Design review of a minibinder against a Methanobacterium DUF2769 domain-containing protein

Target sequence: MTIVDYDKKNLERCLCVKCPVQMESVCANERKLGVLDLLKNLKENDLMPEPTHIAGLYCSIGKSTCADIDTDQECQCAKCPVFKEYSLKTGYYCKLGKEEDILKNDVL

Starting binder: SSFYEQVEKVAERNNSSELELFLETYREIVDLLKEIGGEENEEFKSLWRELNEMFFEVLDGEVSLEELLDYAERLKEKLIEYKSS

Predicted complex (target, then binder):
């Protein structure tokens, strides 16, 4: 079970910003603009933003706190470099939470 | 390249004032949508979706920043009219 690192490298590679699941969400798209401001000011030793301030890396931080995402739309995780690098297999982490949490529930 | 790198490239290719105006207009649209409950209105959801898709098309070089800004201003005007009705 691979835990996805919550870091700048993965945030920059994350495809959730372009994902149809987020596209109609006012909540998610507002967070995209907030992340632009944060990344302009991030430096080598800066802390990552709080998970509730970003629209991405749900595979690392768990379910989205945005209530207005459309999970009937096509998830982009299978094309995502982070998904491939960490050998993830499920997708829709914005709805379902982290891979490890999904797998624990399935085993039980 | 990442979404954030693409935005910076758009700023380099265009007048940075146009990008700043778009981002300001975009934030105003967000505030208006939250104010009027736009996520429950199918027409506004569709227009909002198109705005966001168009933004990514600008990042890909398929749509001009001028076209995107024009669309954003028209959407903003429509939301203001709705709020006033």

The site on this DUF2769 protein is mostly helical. Binder helix 1 meets target V17, K18, V35, L36 and L39, helix 2 runs along target V26 to D37, and helix 3 covers target M23 and the loop at E24. All structures and effects here are predicted, with no binding measured. Each step alters the best design so far, called the parent sequence.

The first step is E39A+W48F. Binder loop residue E39 grazes target D68, while W48 in helix 3 rests on target E24, V26 and N29 and hydrogen-bonds to the E24 backbone. Once these replacements are made, the binder is predicted to grip more tightly, and it becomes the parent sequence. A39 still grazes D68, and F48 keeps the packing without the hydrogen bond, which suggests that bond is dispensable.

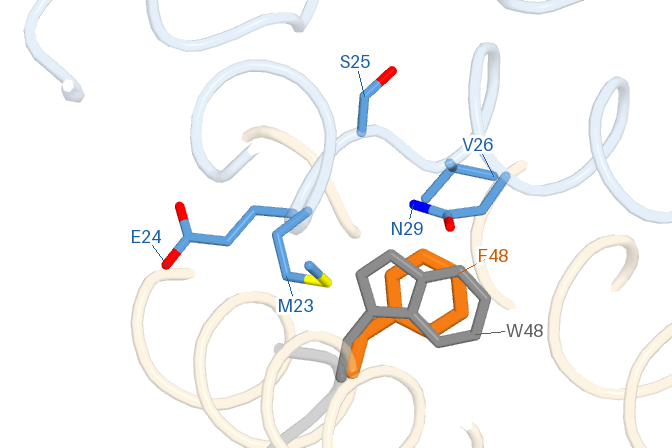
Binder W48F, with the old side chain gray, the new one orange, and target residues including E24, V26 and N29 blue. Only one of the repeated predictions is pictured each time, with dashes for its possible hydrogen bonds; the description keeps to bonds found in a majority of the models.

In S2T+V30I+F56T, the outgoing residues touch target E12 (from S2), E30 (from V30), and V17, K18 and M23 (from F56). The combination is a predicted gain for binding and is kept. T2 stays on E12, I30 adds target V26, T56 only brushes K18, and binder F3 gains target K32. Isoleucine's extra carbon may improve packing, but its share is not isolated.

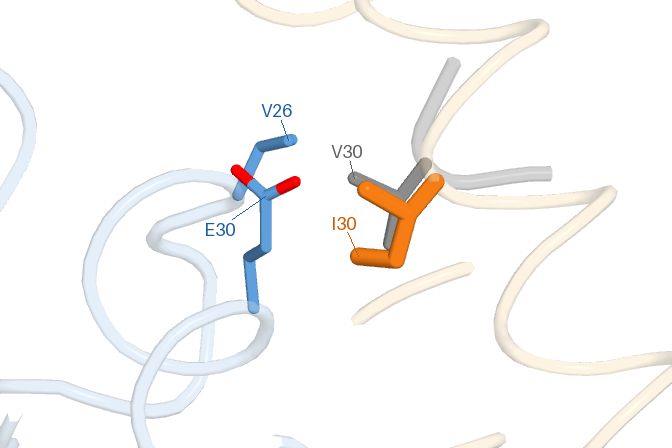
Binder V30I beside target V26 and E30.

E12R+K76R changes binder residues in helices 1 and 4 that have no lasting target contact. Computed affinity roughly matches that of the parent sequence, which stays. Neither arginine settles on the target, a likely reason, although binder R49 gains a hydrogen bond to target Q73.

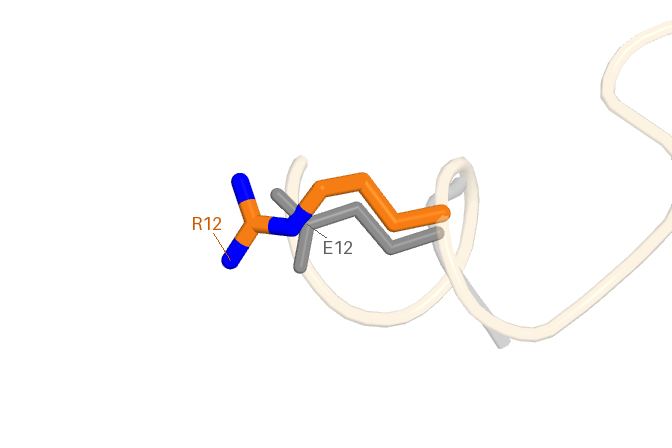
Binder E12R, with no target residue near enough to draw.

Under evaluation next is L23S+K34E+R49M. Binder L23 touches target L33, K34 touches target V26 and pairs with E30, and R49 lies on target M23 and E24, forming a salt bridge with the latter. The result is modelled as a far looser binder and is discarded. The pose shifts, with S23 on target L36, M49 on E24, and E34 near the similarly charged E30. Lost salt bridges and added repulsion are plausible causes.

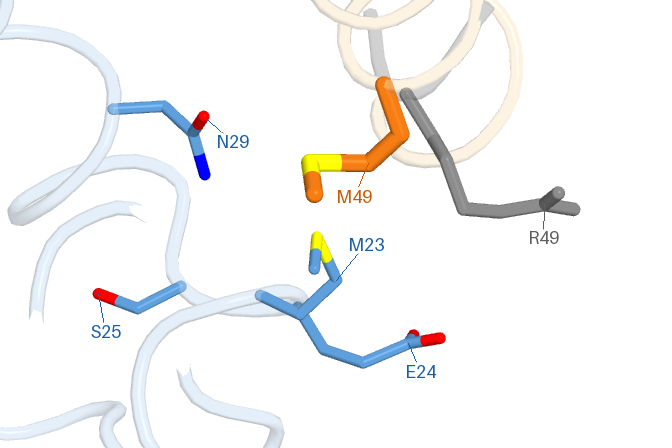
Binder R49M near target M23 and E24, with the old binder overlaid on the new pose.

Y26D+T56L replaces a helix 2 tyrosine lying against target L33 and a helix 3 threonine skimming target K18. With both in place, the binder is expected to hold more tightly, and they carry forward. D26 still meets L33, L56 packs against target K18 and M23, and binder I30 trades target V26 for L33. Leucine may suit the nonpolar stretches of lysine and methionine, though either replacement could be responsible.

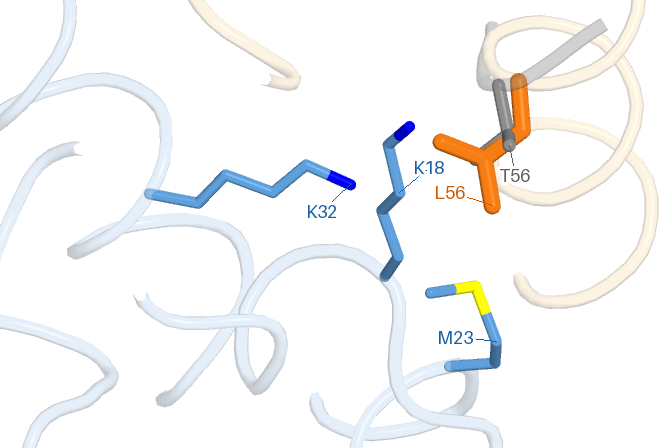
Binder T56L with target K18, M23 and K32.

A39E+L56H alters the loop alanine grazing target D68 and the leucine on target K18 and M23. The pair is predicted to be about binding-neutral and is not adopted. E39 remains marginal. H56 keeps the packing and hydrogen-bonds to target K32 and the V17 backbone, but binder F3 and Q6 lose target K18, so gains and losses may cancel.

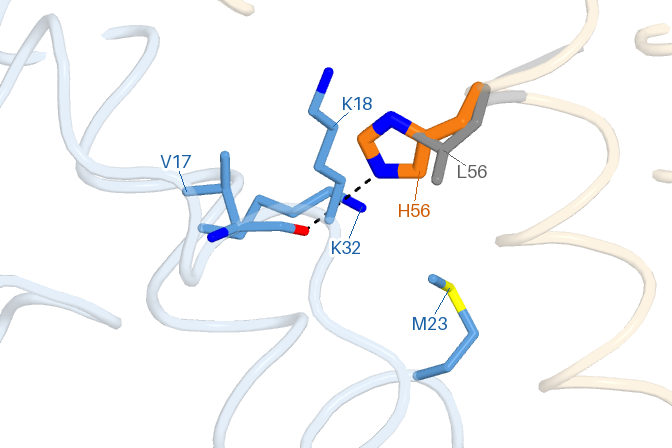
Binder L56H among target V17, K18, M23 and K32.

F3K+R49Y removes a helix 1 ring set against target V17, K18, K32 and L36, along with the arginine on target M23 and E24. Predicted affinity falls far below that of the parent sequence, which stands. No reliable pose emerges. A lysine probably fits poorly among nonpolar groups and other lysines, and tyrosine cannot keep the salt bridge.

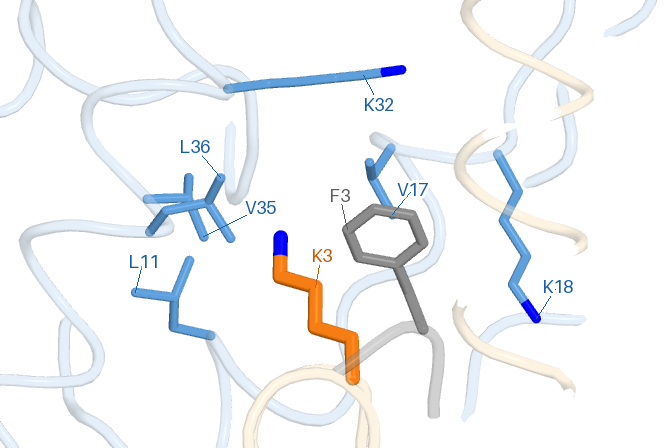
Binder F3K with target V17, K18, K32 and L36.

The next candidate is A39E+F48W, where A39 skims target D68 and F48 sits on target E24, V26 and N29. It is computed to be a looser binder and is dropped. E39 has no steady contact, while W48 keeps the packing and regains the E24 backbone bond. This reversal agrees with the first step, but the contacts do not explain the loss.

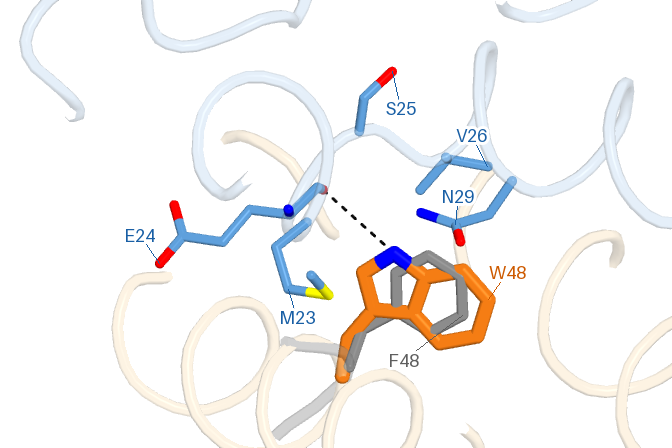
Binder F48W against target E24, V26 and N29.

F3Y+F48L changes the ring on target V17, K18, K32 and L36 and the ring on target E24, V26 and N29. So altered, the binder is predicted to grip about as tightly as the parent sequence, which is retained. Y3 loses K32 and L48 loses N29, while binder N52 gains a hydrogen bond to N29, among other shifts. Both new side chains seem to preserve enough hydrophobic bulk.

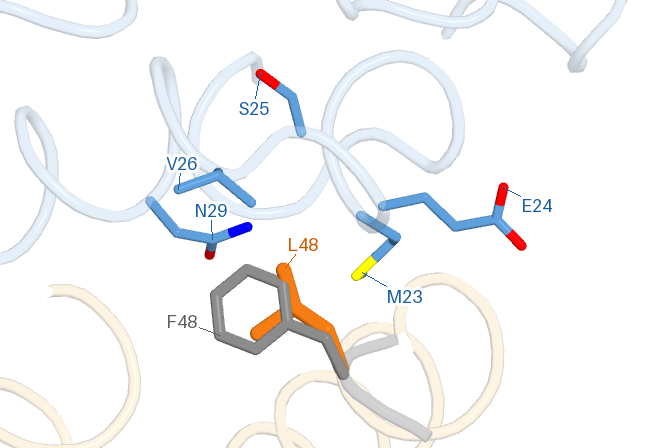
Binder F48L beside target E24, V26 and N29.

K34R+K45R+F48W involves the lysine on target V26 and E30, a helix 3 lysine on target E24, and the ring on E24, V26 and N29. Together they are a modelled loss for binding and are set aside. R34 keeps the E30 salt bridge, binder R27 adds another, R45 pairs with E24, and W48 bonds to its backbone. These added polar contacts leave the decline unexplained.

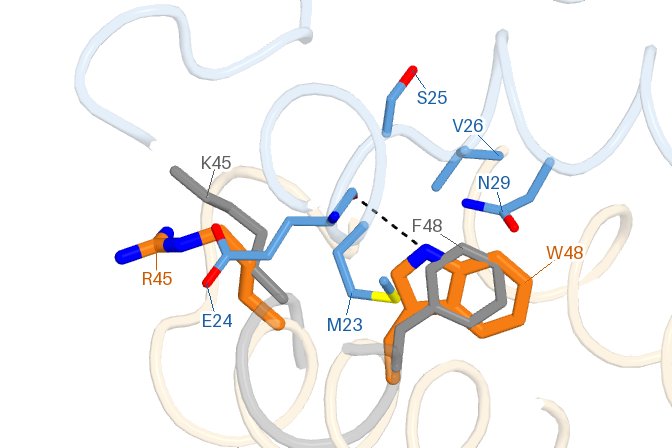
Binder K45R+F48W around target E24, V26 and N29.

T2S+F48W replaces the threonine against target E12 and the same ring over target E24, V26 and N29. Computed affinity decreases, so the parent sequence stays. S2 only grazes E12, W48 again bonds to the E24 backbone, and binder R27 pairs with target E30. Tryptophan has now accompanied losses with different partners, hinting that its larger ring fits less well, although it is not tested alone.

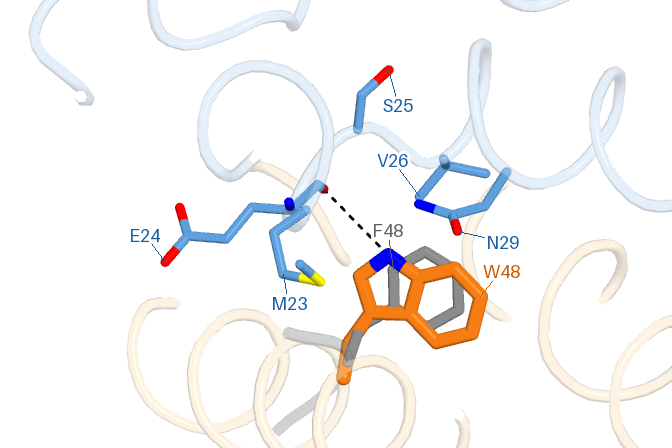
Binder F48W near target M23 to V26 and N29.

Next comes R27L+F48S+L56F. Binder R27 touches target L33 and forms a salt bridge with D37, F48 covers target E24, V26 and N29, and L56 meets target K18 and M23. The variant is predicted to be a far looser binder and is not kept. Its placement is uncertain. Since the starting binder accommodates F56, losing the salt bridge or the ring at 48 seems the likelier cause.

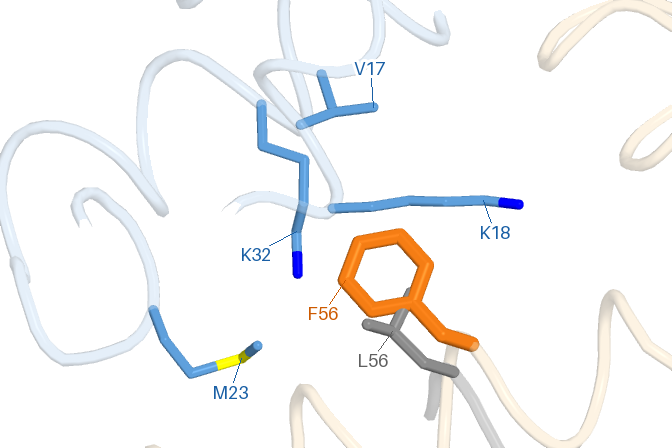
Binder L56F with target V17, K18, M23 and K32.

L33P+N52G replaces the binder leucine on target V26 and the asparagine hydrogen-bonded to the target M23 backbone. After this change, the binder is expected to grip far more loosely, and the parent sequence remains. No dependable pose is found. Proline and glycine both tend to destabilize helices, so the fold may suffer along with the contacts.

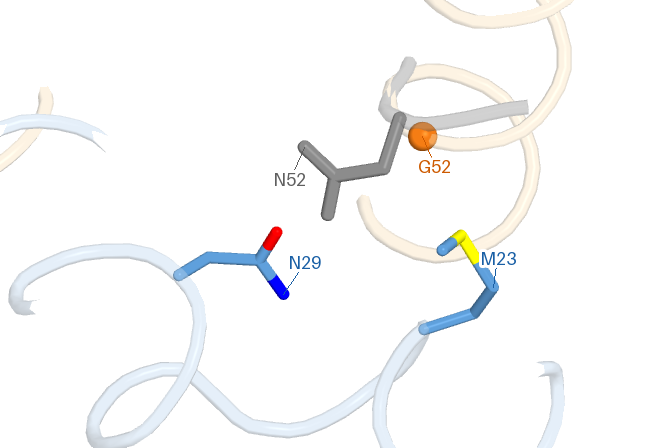
Binder N52G near target M23 and N29, with the variant overlaid on the earlier pose.

D26I+K34R changes the aspartate against target L33 and the lysine on target V26 and E30. It is modelled as roughly binding-neutral and is not carried forward. I26 still touches L33, R34 retains V26 and the E30 salt bridge, and binder I30 moves from target L33 to V26. Conserving the positive charge probably preserves the role of position 34.

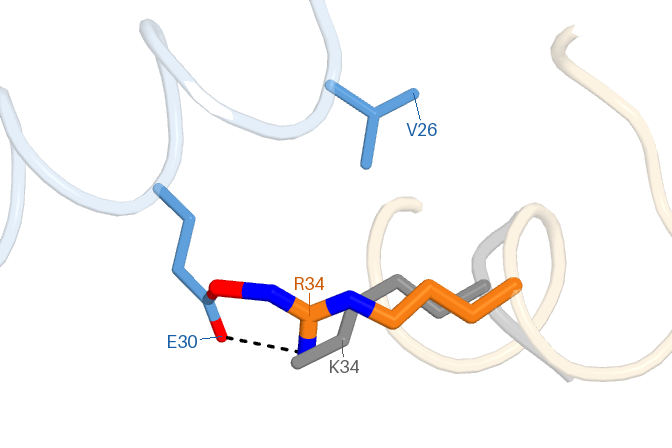
Binder K34R beside target V26 and E30.

In D26N+K45M+F48Q, the old residues meet target L33 (from D26), E24 (from K45), and E24, V26 and N29 (from F48). Predicted affinity drops sharply, and the variant is discarded. N26 keeps L33 and M45 adds V26. Q48 bonds to the E24 backbone but packs only against V26, while binder N52 bonds to N29. A polar side chain may substitute poorly for the ring, though the other replacements could contribute.

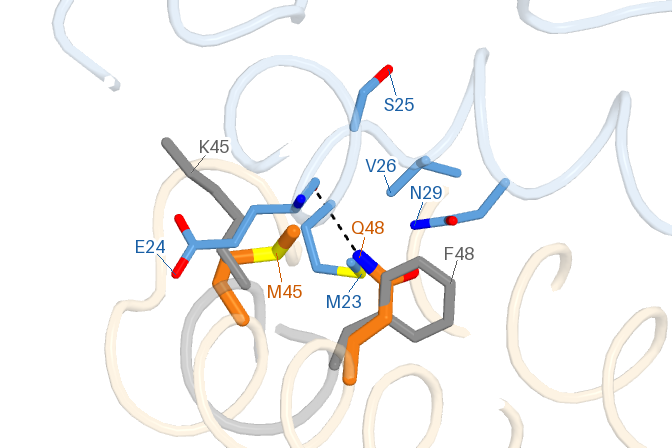
Binder K45M+F48Q with target E24, V26 and N29.

The step F3M+Y4I+Q6L lies in helix 1. Binder F3 contacts target V17, K18, K32 and L36, Y4 contacts target E12, V35, L36 and L39, and Q6 hydrogen-bonds to target K18. The result is computed to be a looser binder and is not adopted. M3 retains only V17, I4 keeps L36 and L39, and L6 scarcely reaches K18. Reduced coverage and the missing hydrogen bond may both matter.

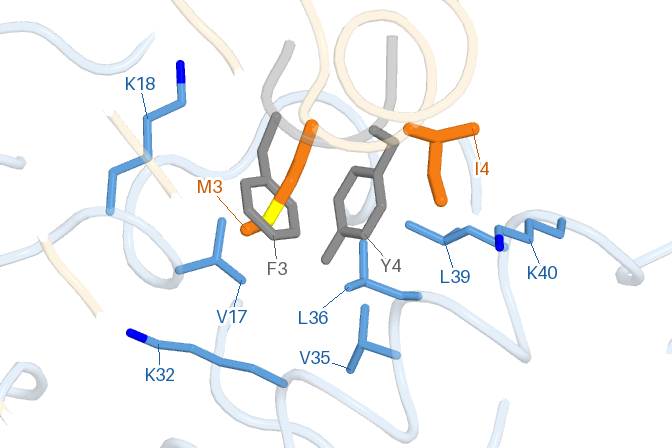
Binder F3M+Y4I among target V17, K18, V35, L36 and L39.

The best design carries S2T+Y26D+V30I+E39A+W48F+F56L relative to the start. It has a confidently modelled interface and is predicted to bind far better than the starting binder.

Final binder: STFYEQVEKVAERNNSSELELFLETDREIIDLLKEIGGAENEEFKSLFRELNEMFLEVLDGEVSLEELLDYAERLKEKLIEYKSS

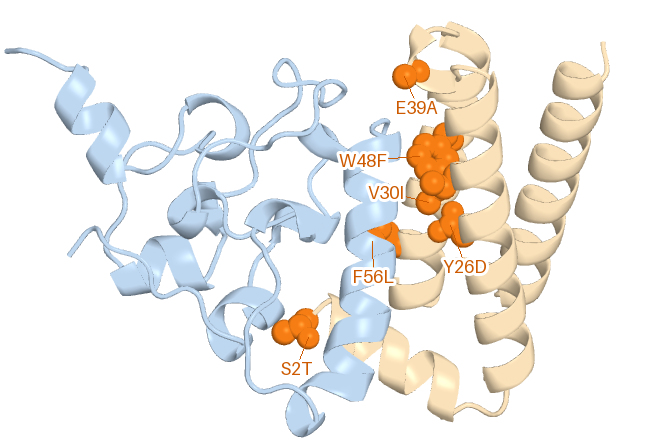
The final complex, with the target pale blue, the binder pale orange, and side chains that differ from the start as orange spheres.

The predictions favor aromatic residues at binder positions 3 and 4, spread over target V17, V35, L36 and L39, with Q6 reaching target K18. Over target E24, V26 and N29, they favor phenylalanine at binder position 48, with leucine apparently tolerated. Binder I30, L33 and L56 supply further hydrophobic packing, and N52 holds the target M23 backbone. Positive side chains at binder positions 27, 34 and 49 complement target D37, E30 and E24, respectively. Binder positions 26 and 56 appear to accept varied chemistry.

Because every step combines replacements, these preferences are inferences. On the binder, the predictions argue against lysine at 3, removing the helix 1 rings at 3 and 4, tryptophan or a polar residue at 48, giving up the salt bridges, and placing proline or glycine in the contact helices.